# Shaping an antibody against a MoaD/ThiS family protein

An arginine in a surface loop marks this site on a MoaD/ThiS family protein from Solidesulfovibrio. The binder is an antibody Fv, numbered sequentially along each chain. All structures and outcomes here come from computation, not measurement.

Target: MSRAVSVRLLAGLARQAASAPPDGRLDLADGETVASLAARCGVDPAAVGTVLVNGRAAGPEVRLAPGDDVVFVPPITGG

Starting design: VH: DVQLQESGPSLVKPSQTLSLTCSVTGDSITSKGWSWIRKFPGNRLEYMGYVRSKEDFHYNPSLKSRISITRDTSKNQYYLDLNSVTTEDTATYYCANDNLKYWGQGTLVTVSA VL: DIVLTQSPATLSVTPGNSVSLSCRASQSILELVHWYQQKSHESPRLLIKYASTLLSGIPSRFRGRGRGTRFRLSINSVETEDFGMYFCQQVATLNPTFGGGTKLEIK

Predicted structure:
């Protein structure tokens, strides 16, 4: 059963993600949300500024579907 | 894989509603987001909006309340309605998936008296 | 809205030479920029996502770089099929916006 999502951790988030999949794909647990996916990847929610699901900002409660492209973005600072 | 095809009128009169259909094959529309984009004469691209669900959608503020994006999951189609068009709405209209990897071929809509 | 300014508007190049296209954002957006190619009578084609990640099937002569407000798309040894329009897009906000495009044309 192909119930995977694609996960990308930008900037320094990749270093703290102790459980991030090496190929960027992770099997979707039942009822998986943005928050539960972050926890499974070992990402501290306080270190995340924004999460993108298929290129769109999504809150921690948003449920994920097979084939979603999830990107964890640290807080954006002025440049 | 996923294929998208726009259909609808090529000519619309000012003040009317422009209505377009995107037919999707190769994937179900029910669990994913779907977008409309347009390209004006002169090569300017404008993101118009997307729909994923009743609670998960977005419209470009520049289109204000003129735009509506809806879907019919039984037909695997989604729709663009743009009200009160003017000649400034003349453009090629594209449907695309939410991460903009898959695009339709585009349909030119001319708004002219 | 975040404004993306692309330069130059037109870039003339002889095939075999390399080019670099510029995209500047009005505020910092990390690496949240995508690049598209659009040839005449075709739909836009996504080349690069998140500033530097090349999509599968895109030739390795394309490379993206940048972070913050300044982004570049490079094409090493331009080929004749590369001529067309190139657009950057910011994806940091709910209303993603495109740059005005750079036309890459034969010199």
């Amino acid at each position: 059963m192909s119930r995977a999502v694609s996960v990308r951790l930008l900037a320094g988030l990749a270093r703290q993600a102790a459980s991030a999949p090496p190929d960027g794909r992770l099997d979707l647990a039942d009822g998986e949300t943005v928050a539960s996916l972050a926890a499974r990847c070992g990402v501290d929610p306080a270190a995340v500024g924004t999460v993108l699901v298929n290129g769109r900002a999504a809150g921690p409660e948003v449920r994920l579907a097979p084939g979603d492209d999830v990107v964890f973005v640290p807080p954006i600072t002025g440049g | 894989d996923v294929q998208l095809q726009e259909s609808g009128p090529s000519l619309v009169k000012p003040s009317q509603t422009l209505s377009l259909t995107c037919s999707v094959t190769g994937d179900s529309i029910t669990s994913k987001g779907w977008s409309w984009i347009r390209k004006f004469p002169g090569n300017r691209l404008e993101y118009m909006g997307y729909v994923r669900s009743k609670e998960d959608f977005h419209y470009n503020p520049s289109l204000k309340s003129r735009i509506s994006i809806t879907r019919d999951t039984s037909k695997n189609q989604y729709y663009l309605d743009l009200n009160s068009v003017t000649t400034e709405d003349t453009a090629t209209y594209y449907c695309a998936n939410d991460n903009l990897k898959y695009w339709g071929q585009g349909t030119l809509v001319t708004v002219s008296a | 809205d975040i404004v993306l300014t692309q330069s130059p508007a037109t870039l003339s190049v002889t095939p075999g030479n390399s080019v670099s296209l510029s995209c500047r954002a009005s505020q910092s957006i990390l690496e949240l920029v995508h690049w598209y190619q659009q040839k005449s009578h075709e739909s836009p084609r996504l080349l690069i996502k998140y500033a530097s990640t090349l999509l599968s099937g895109i030739p390795s002569r394309f490379r993206g770089r940048g972070r913050g407000t300044r982004f570049r798309l490079s094409i090493n040894s331009v080929e004749t099929e590369d001529f067309g329009m190139y657009f950057c897009q910011q994806v940091a906000t709910l209303n993603p916006t495109f740059g005005g495009g750079t036309k890459l044309e034969i010199k």

At the start, that arginine, target R56, lies against heavy Y47, heavy Y50 and light P96. Heavy D98 hydrogen-bonds to target N54, while the light chain covers target R8, D69 and a hydrophobic patch including L10, V71 and V73. Each variant is compared with the reference, the best design so far.

## 1. What does heavy D98T do?

Result: Predicted binding is reduced. The CDR-H3 aspartate hydrogen-bonds to target N54, but with threonine the antibody cannot be placed reliably. A neutral, branched side chain may be a poor substitute for that carboxylate.

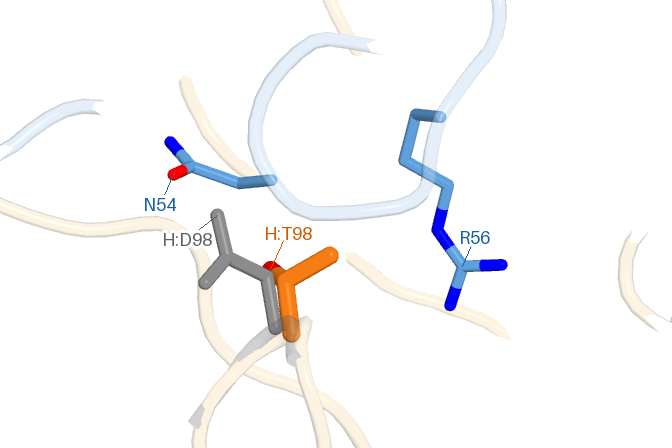
Heavy D98T on the earlier pose near target N54 and R56, with the old side chain gray, the new orange and target residues blue. Here and below, any dashes link polar atoms that lie close in one sampled model; some don't hold up in repeat predictions, and the text doesn't count them.

## 2. How does heavy N99A fare?

Result: It brings a predicted gain and becomes the reference. Asparagine and alanine at this CDR-H3 position both only graze target N54, so the contacts do not explain the improvement.

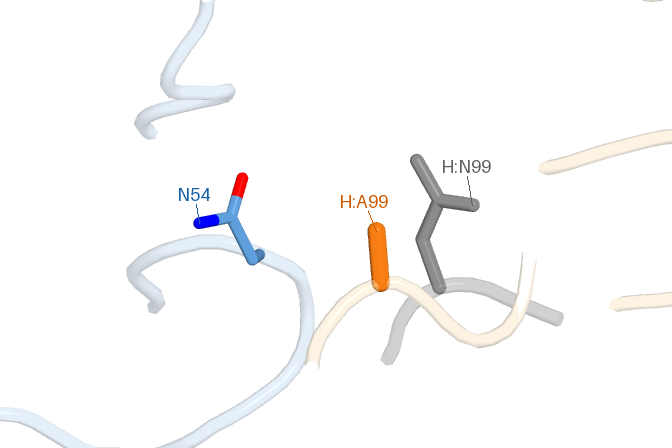
Heavy N99A beside target N54.

## 3. What about heavy K32R with light L30R?

Result: The variant scores below the reference. In CDR-L1, light L30 rests against target L10 and P74, whereas arginine merely brushes A11, P74 and P75. Heavy R32 in CDR-H1 just reaches target P66 and D68, and heavy D56 meets target V62. Putting a charge on the hydrophobic patch is a plausible cost.

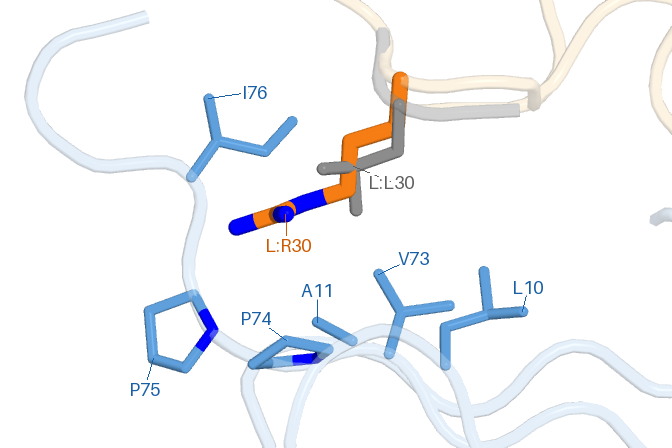
Light L30R near target L10, A11 and P74.

## 4. What follows from heavy Y50K, heavy D98E and light Y50V?

Result: A large predicted loss, with no dependable binding arrangement. The changes remove the heavy tyrosine against target R56, lengthen the aspartate bonded to N54, and remove the light tyrosine that covers R8 and V71 and bonds to D69. Any could be responsible.

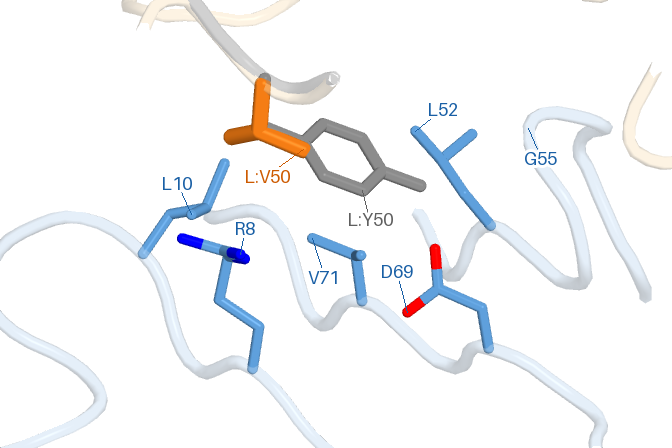
Light Y50V on the earlier pose near target R8, D69 and V71.

## 5. What do heavy A99S and light S52D do?

Result: Predicted binding is essentially unchanged, and the reference stays. Heavy S99 sits closer against target N54 than alanine does, and light D52 in CDR-L2 gains a glancing contact with target R8, apparently too marginal to matter.

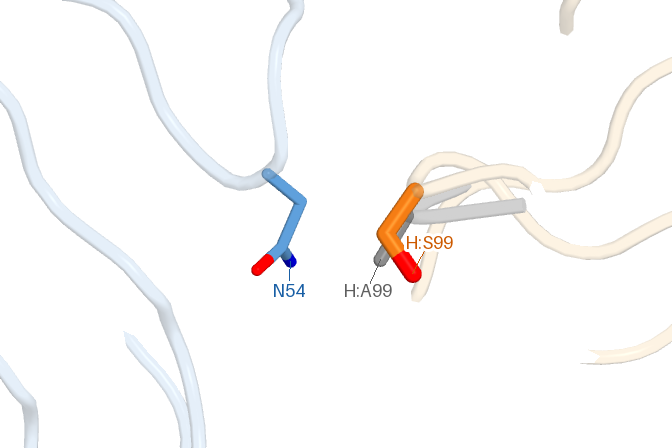
Heavy A99S beside target N54.

## 6. How does heavy D98S compare?

Result: Predicted binding is sharply reduced, and the antibody's placement becomes uncertain. Aspartate bonds to target N54 and lies against R56. Serine is shorter and uncharged, so it probably serves this polar, positive spot less well.

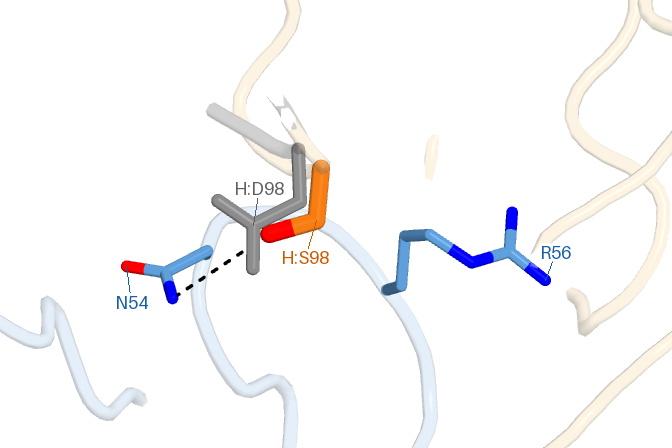
Heavy D98S near target N54 and R56.

## 7. What about heavy R52S, light V91S and light A92L?

Result: The variant scores far below the reference and has no reliable pose. In the reference, heavy R52 in CDR-H2 skims target V53, R56, V62 and R63. In CDR-L3, light V91 grazes target L52 and G55, and light A92 has no lasting contact. Such faint contacts do not explain the drop.

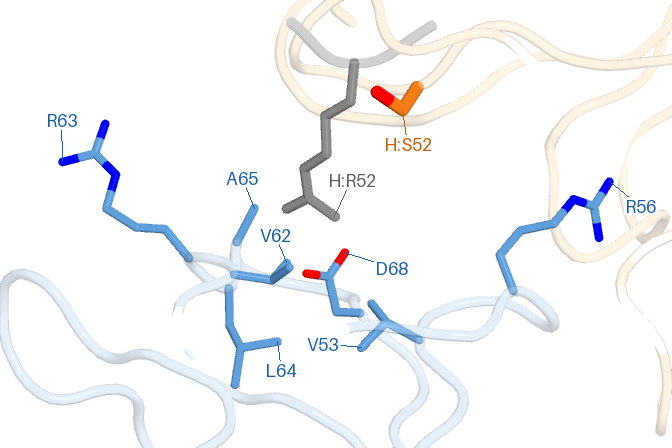
Heavy R52S near target R56, V62 and R63.

## 8. What does light T53Y do?

Result: It makes a poorer predicted binder. The CDR-L2 threonine hydrogen-bonds to target R8, while tyrosine only leans against it, and light L30 loses target P74. R8 seems to prefer a polar partner to added bulk.

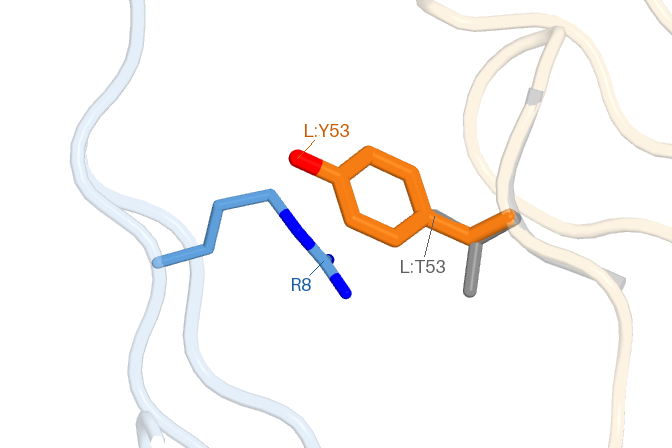
Light T53Y beside target R8.

## 9. How do heavy Y50N and light V91Y fare?

Result: The predicted loss is large, and no convincing pose emerges. Asparagine lacks the CDR-H2 ring that supports target R56, and tyrosine may crowd target L52 and G55, which valine grazes. The two effects cannot be separated.

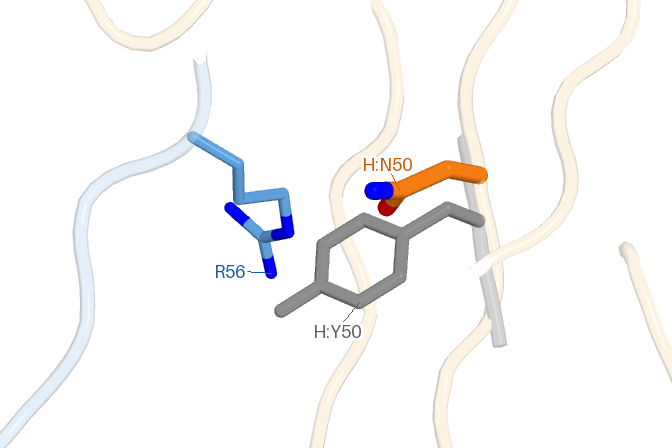
Heavy Y50N beside target R56.

## 10. What follows from light K49N with light T53E?

Result: Predicted binding is improved, and both changes carry forward. Glutamate turns the hydrogen bond with target R8 into a salt bridge, which may outweigh the bridge to target D69 that framework residue light K49 gives up. Light L32 also shifts from target L10 to L52, light Y50 reaches L52 too, and light H34 bonds to the target G55 backbone.

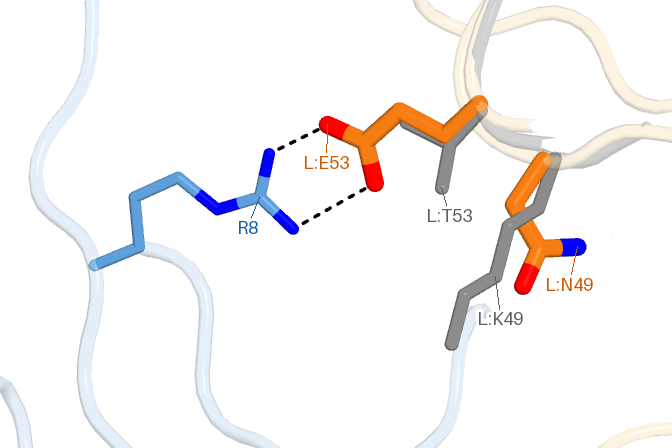
Light T53E and K49N with target R8, the old binder laid onto the new pose.

## 11. What about heavy R52Y with light I29N?

Result: This pair scores below the reference. Heavy Y52 keeps arginine's hydrogen bond to the target R63 backbone and lies against V62 and R63, but cannot form its salt bridge with D68, a possible cost. Light position 29 grazes target I76 either way, while light E31 loses target L10.

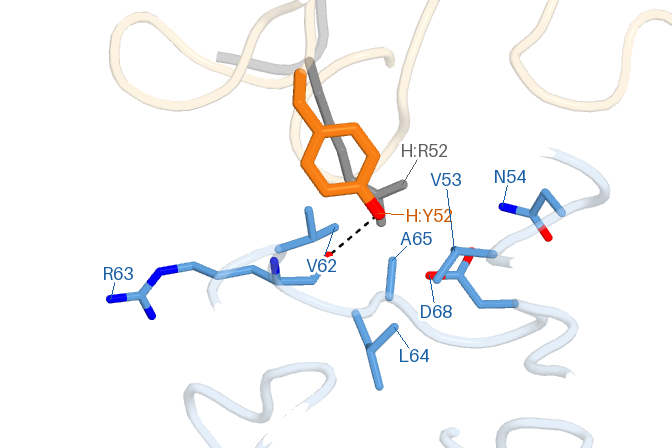
Heavy R52Y near target V62, R63 and D68.

## 12. What do heavy E55D, heavy D98S and light L94G do?

Result: Together they give a predicted loss. Heavy S98 lacks the hydrogen bond to target N54, echoing the earlier serine variant. Light G94 gives up leucine's snug contact with target A57, and heavy position 55 stays out of steady contact. Light Y50 gains a bond to target D69, but light H34 loses its bond to G55.

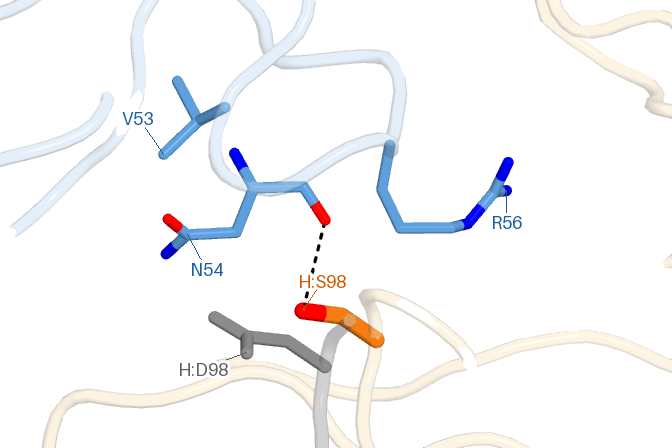
Heavy D98S near target V53, N54 and R56.

## 13. How do heavy K32R, light N49K and light V91I fare?

Result: The variant is a better predicted binder and becomes the reference. Unlike lysine, heavy R32 bonds to the target P66 backbone and forms a salt bridge with D68, which heavy R52 releases. Light K49 restores the bridge to target D69, and light I91, like valine, rests against target L52. Light L30 and L32 also gain target L10. Pairing both target aspartates may help, though no change is tested alone.

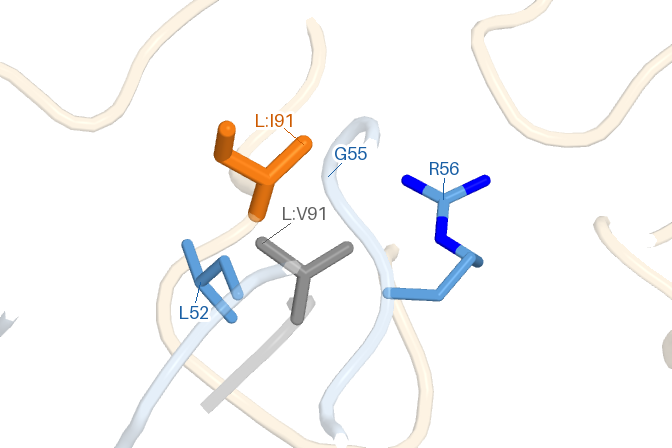
Light V91I near target L52, G55 and R56.

## 14. What about light S52G, light A92I and light N95P?

Result: Predicted binding is reduced. Light I92 makes fuller contact with target I76 than alanine does, and the other two positions have no steady contact before or after. However, heavy R52 takes target D68 back from heavy R32 and approaches the like-charged target R56, which may be unfavorable.

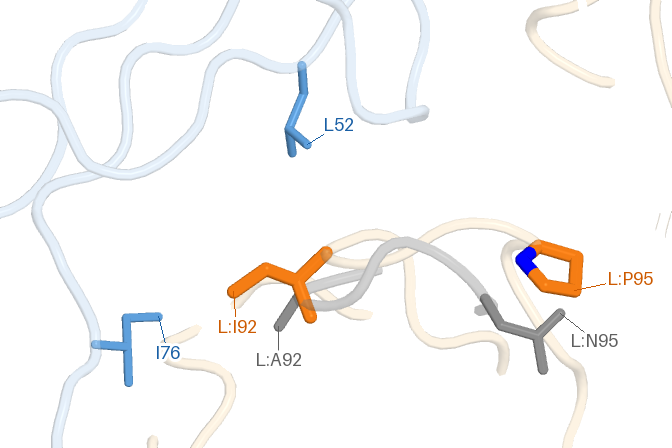
Light A92I and N95P with target L52 and I76.

## 15. What follows from heavy D98R, light Y50T and light L94D?

Result: The variant is a far poorer predicted binder, with no trustworthy pose. Arginine reverses the charge beside target N54 and R56, and threonine removes the CDR-L2 ring spanning target R8, D69 and V71. Either could be costly, whereas light L94 only brushes target A57 in the reference.

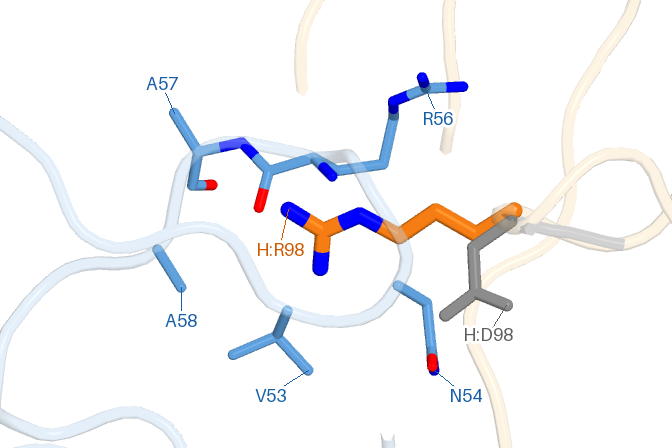
Heavy D98R on the earlier pose near target N54 and R56.

## 16. What does light P96I do?

Result: It scores about level with the reference, which is retained. Isoleucine in CDR-L3 presses against target R56 where proline only grazes it, and the light L94 backbone gains a bond to R56. Light L30 loses target L10, perhaps offsetting these contacts.

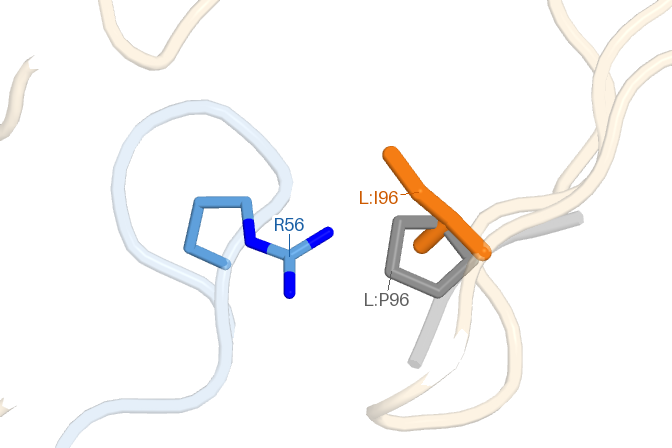
Light P96I beside target R56.

## 17. How does light N95P fare alone?

Result: It brings a predicted loss. Neither residue contacts the target steadily, so proline may act indirectly by constraining CDR-L3. As in variant 14, heavy R52 bridges to target D68 while nearing the positive R56, and heavy Y47 loses contact with R56.

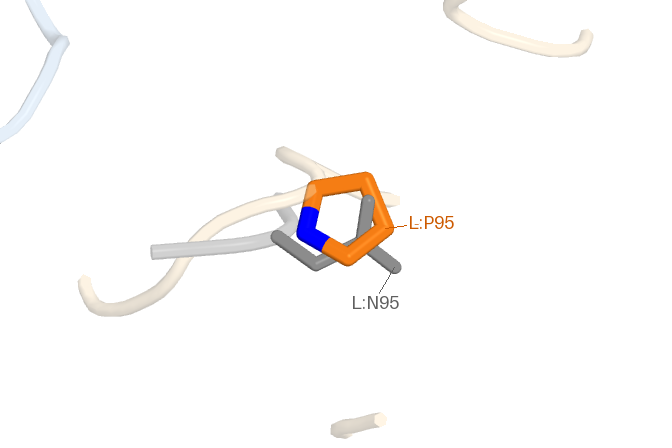
Light N95P, with no target residue close enough to draw.

## 18. What about heavy Y50R with heavy R52K?

Result: Predicted binding is greatly reduced. Heavy Y50 supports target R56 and bonds to the A57 backbone. Arginine loses that bond and sets a positive charge against R56, suggesting repulsion. Heavy K52 has looser contact with target V62 than arginine does, and heavy D98 loses its bond to target N54.

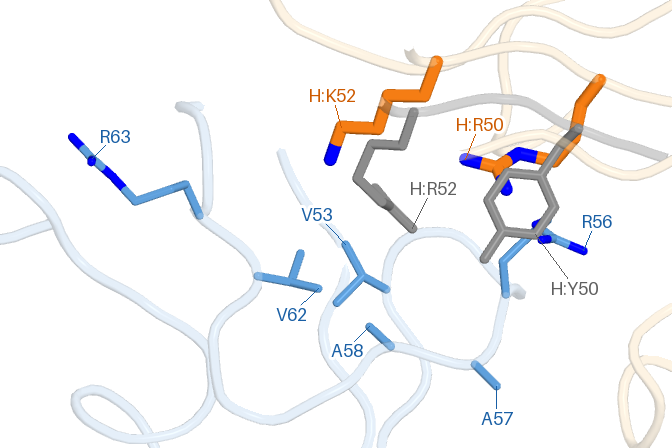
Heavy Y50R and R52K near target R56, A57 and V62.

## What does this target want from a binder?

The best design is variant 13, carrying heavy K32R, heavy N99A, light T53E and light V91I, with light K49 restored. It scores far above the start, and its predicted interface is moderately confident.

Final design: VH: DVQLQESGPSLVKPSQTLSLTCSVTGDSITSRGWSWIRKFPGNRLEYMGYVRSKEDFHYNPSLKSRISITRDTSKNQYYLDLNSVTTEDTATYYCANDALKYWGQGTLVTVSA VL: DIVLTQSPATLSVTPGNSVSLSCRASQSILELVHWYQQKSHESPRLLIKYASELLSGIPSRFRGRGRGTRFRLSINSVETEDFGMYFCQQIATLNPTFGGGTKLEIK

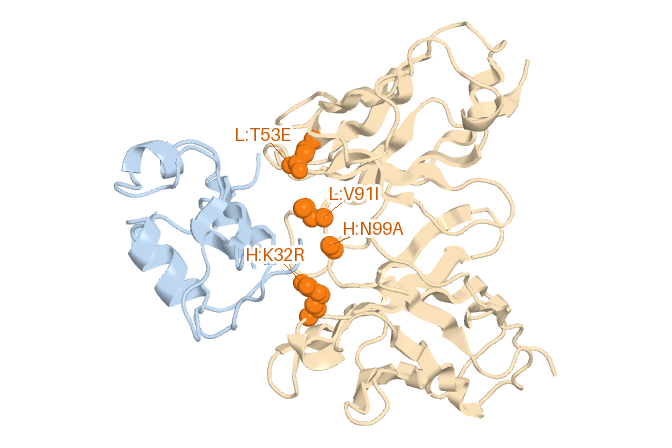
The final complex, with the target pale blue, the binder pale orange and side chains differing from the start as orange spheres.

The predictions favor aspartate at heavy 98 for target N54, and tyrosines at heavy 47 and 50 around target R56. They also favor complementary charges: light E53 for target R8, light K49 for D69 and heavy R32 for D68. Light Y50 spans target R8, D69 and V71, while light L30, L32 and I91 supply aliphatic side chains for the hydrophobic surface of target L10, L52, V73, P74 and I76. Heavy 99 suits a small residue. Much of this rests on combined changes or modelled contacts alone.

Single changes argue against threonine or serine at heavy 98, tyrosine at light 53 and proline at light 95. Combined changes suggest avoiding replacement of either Y50, a charge at light 30, or a positive side chain close against target R56.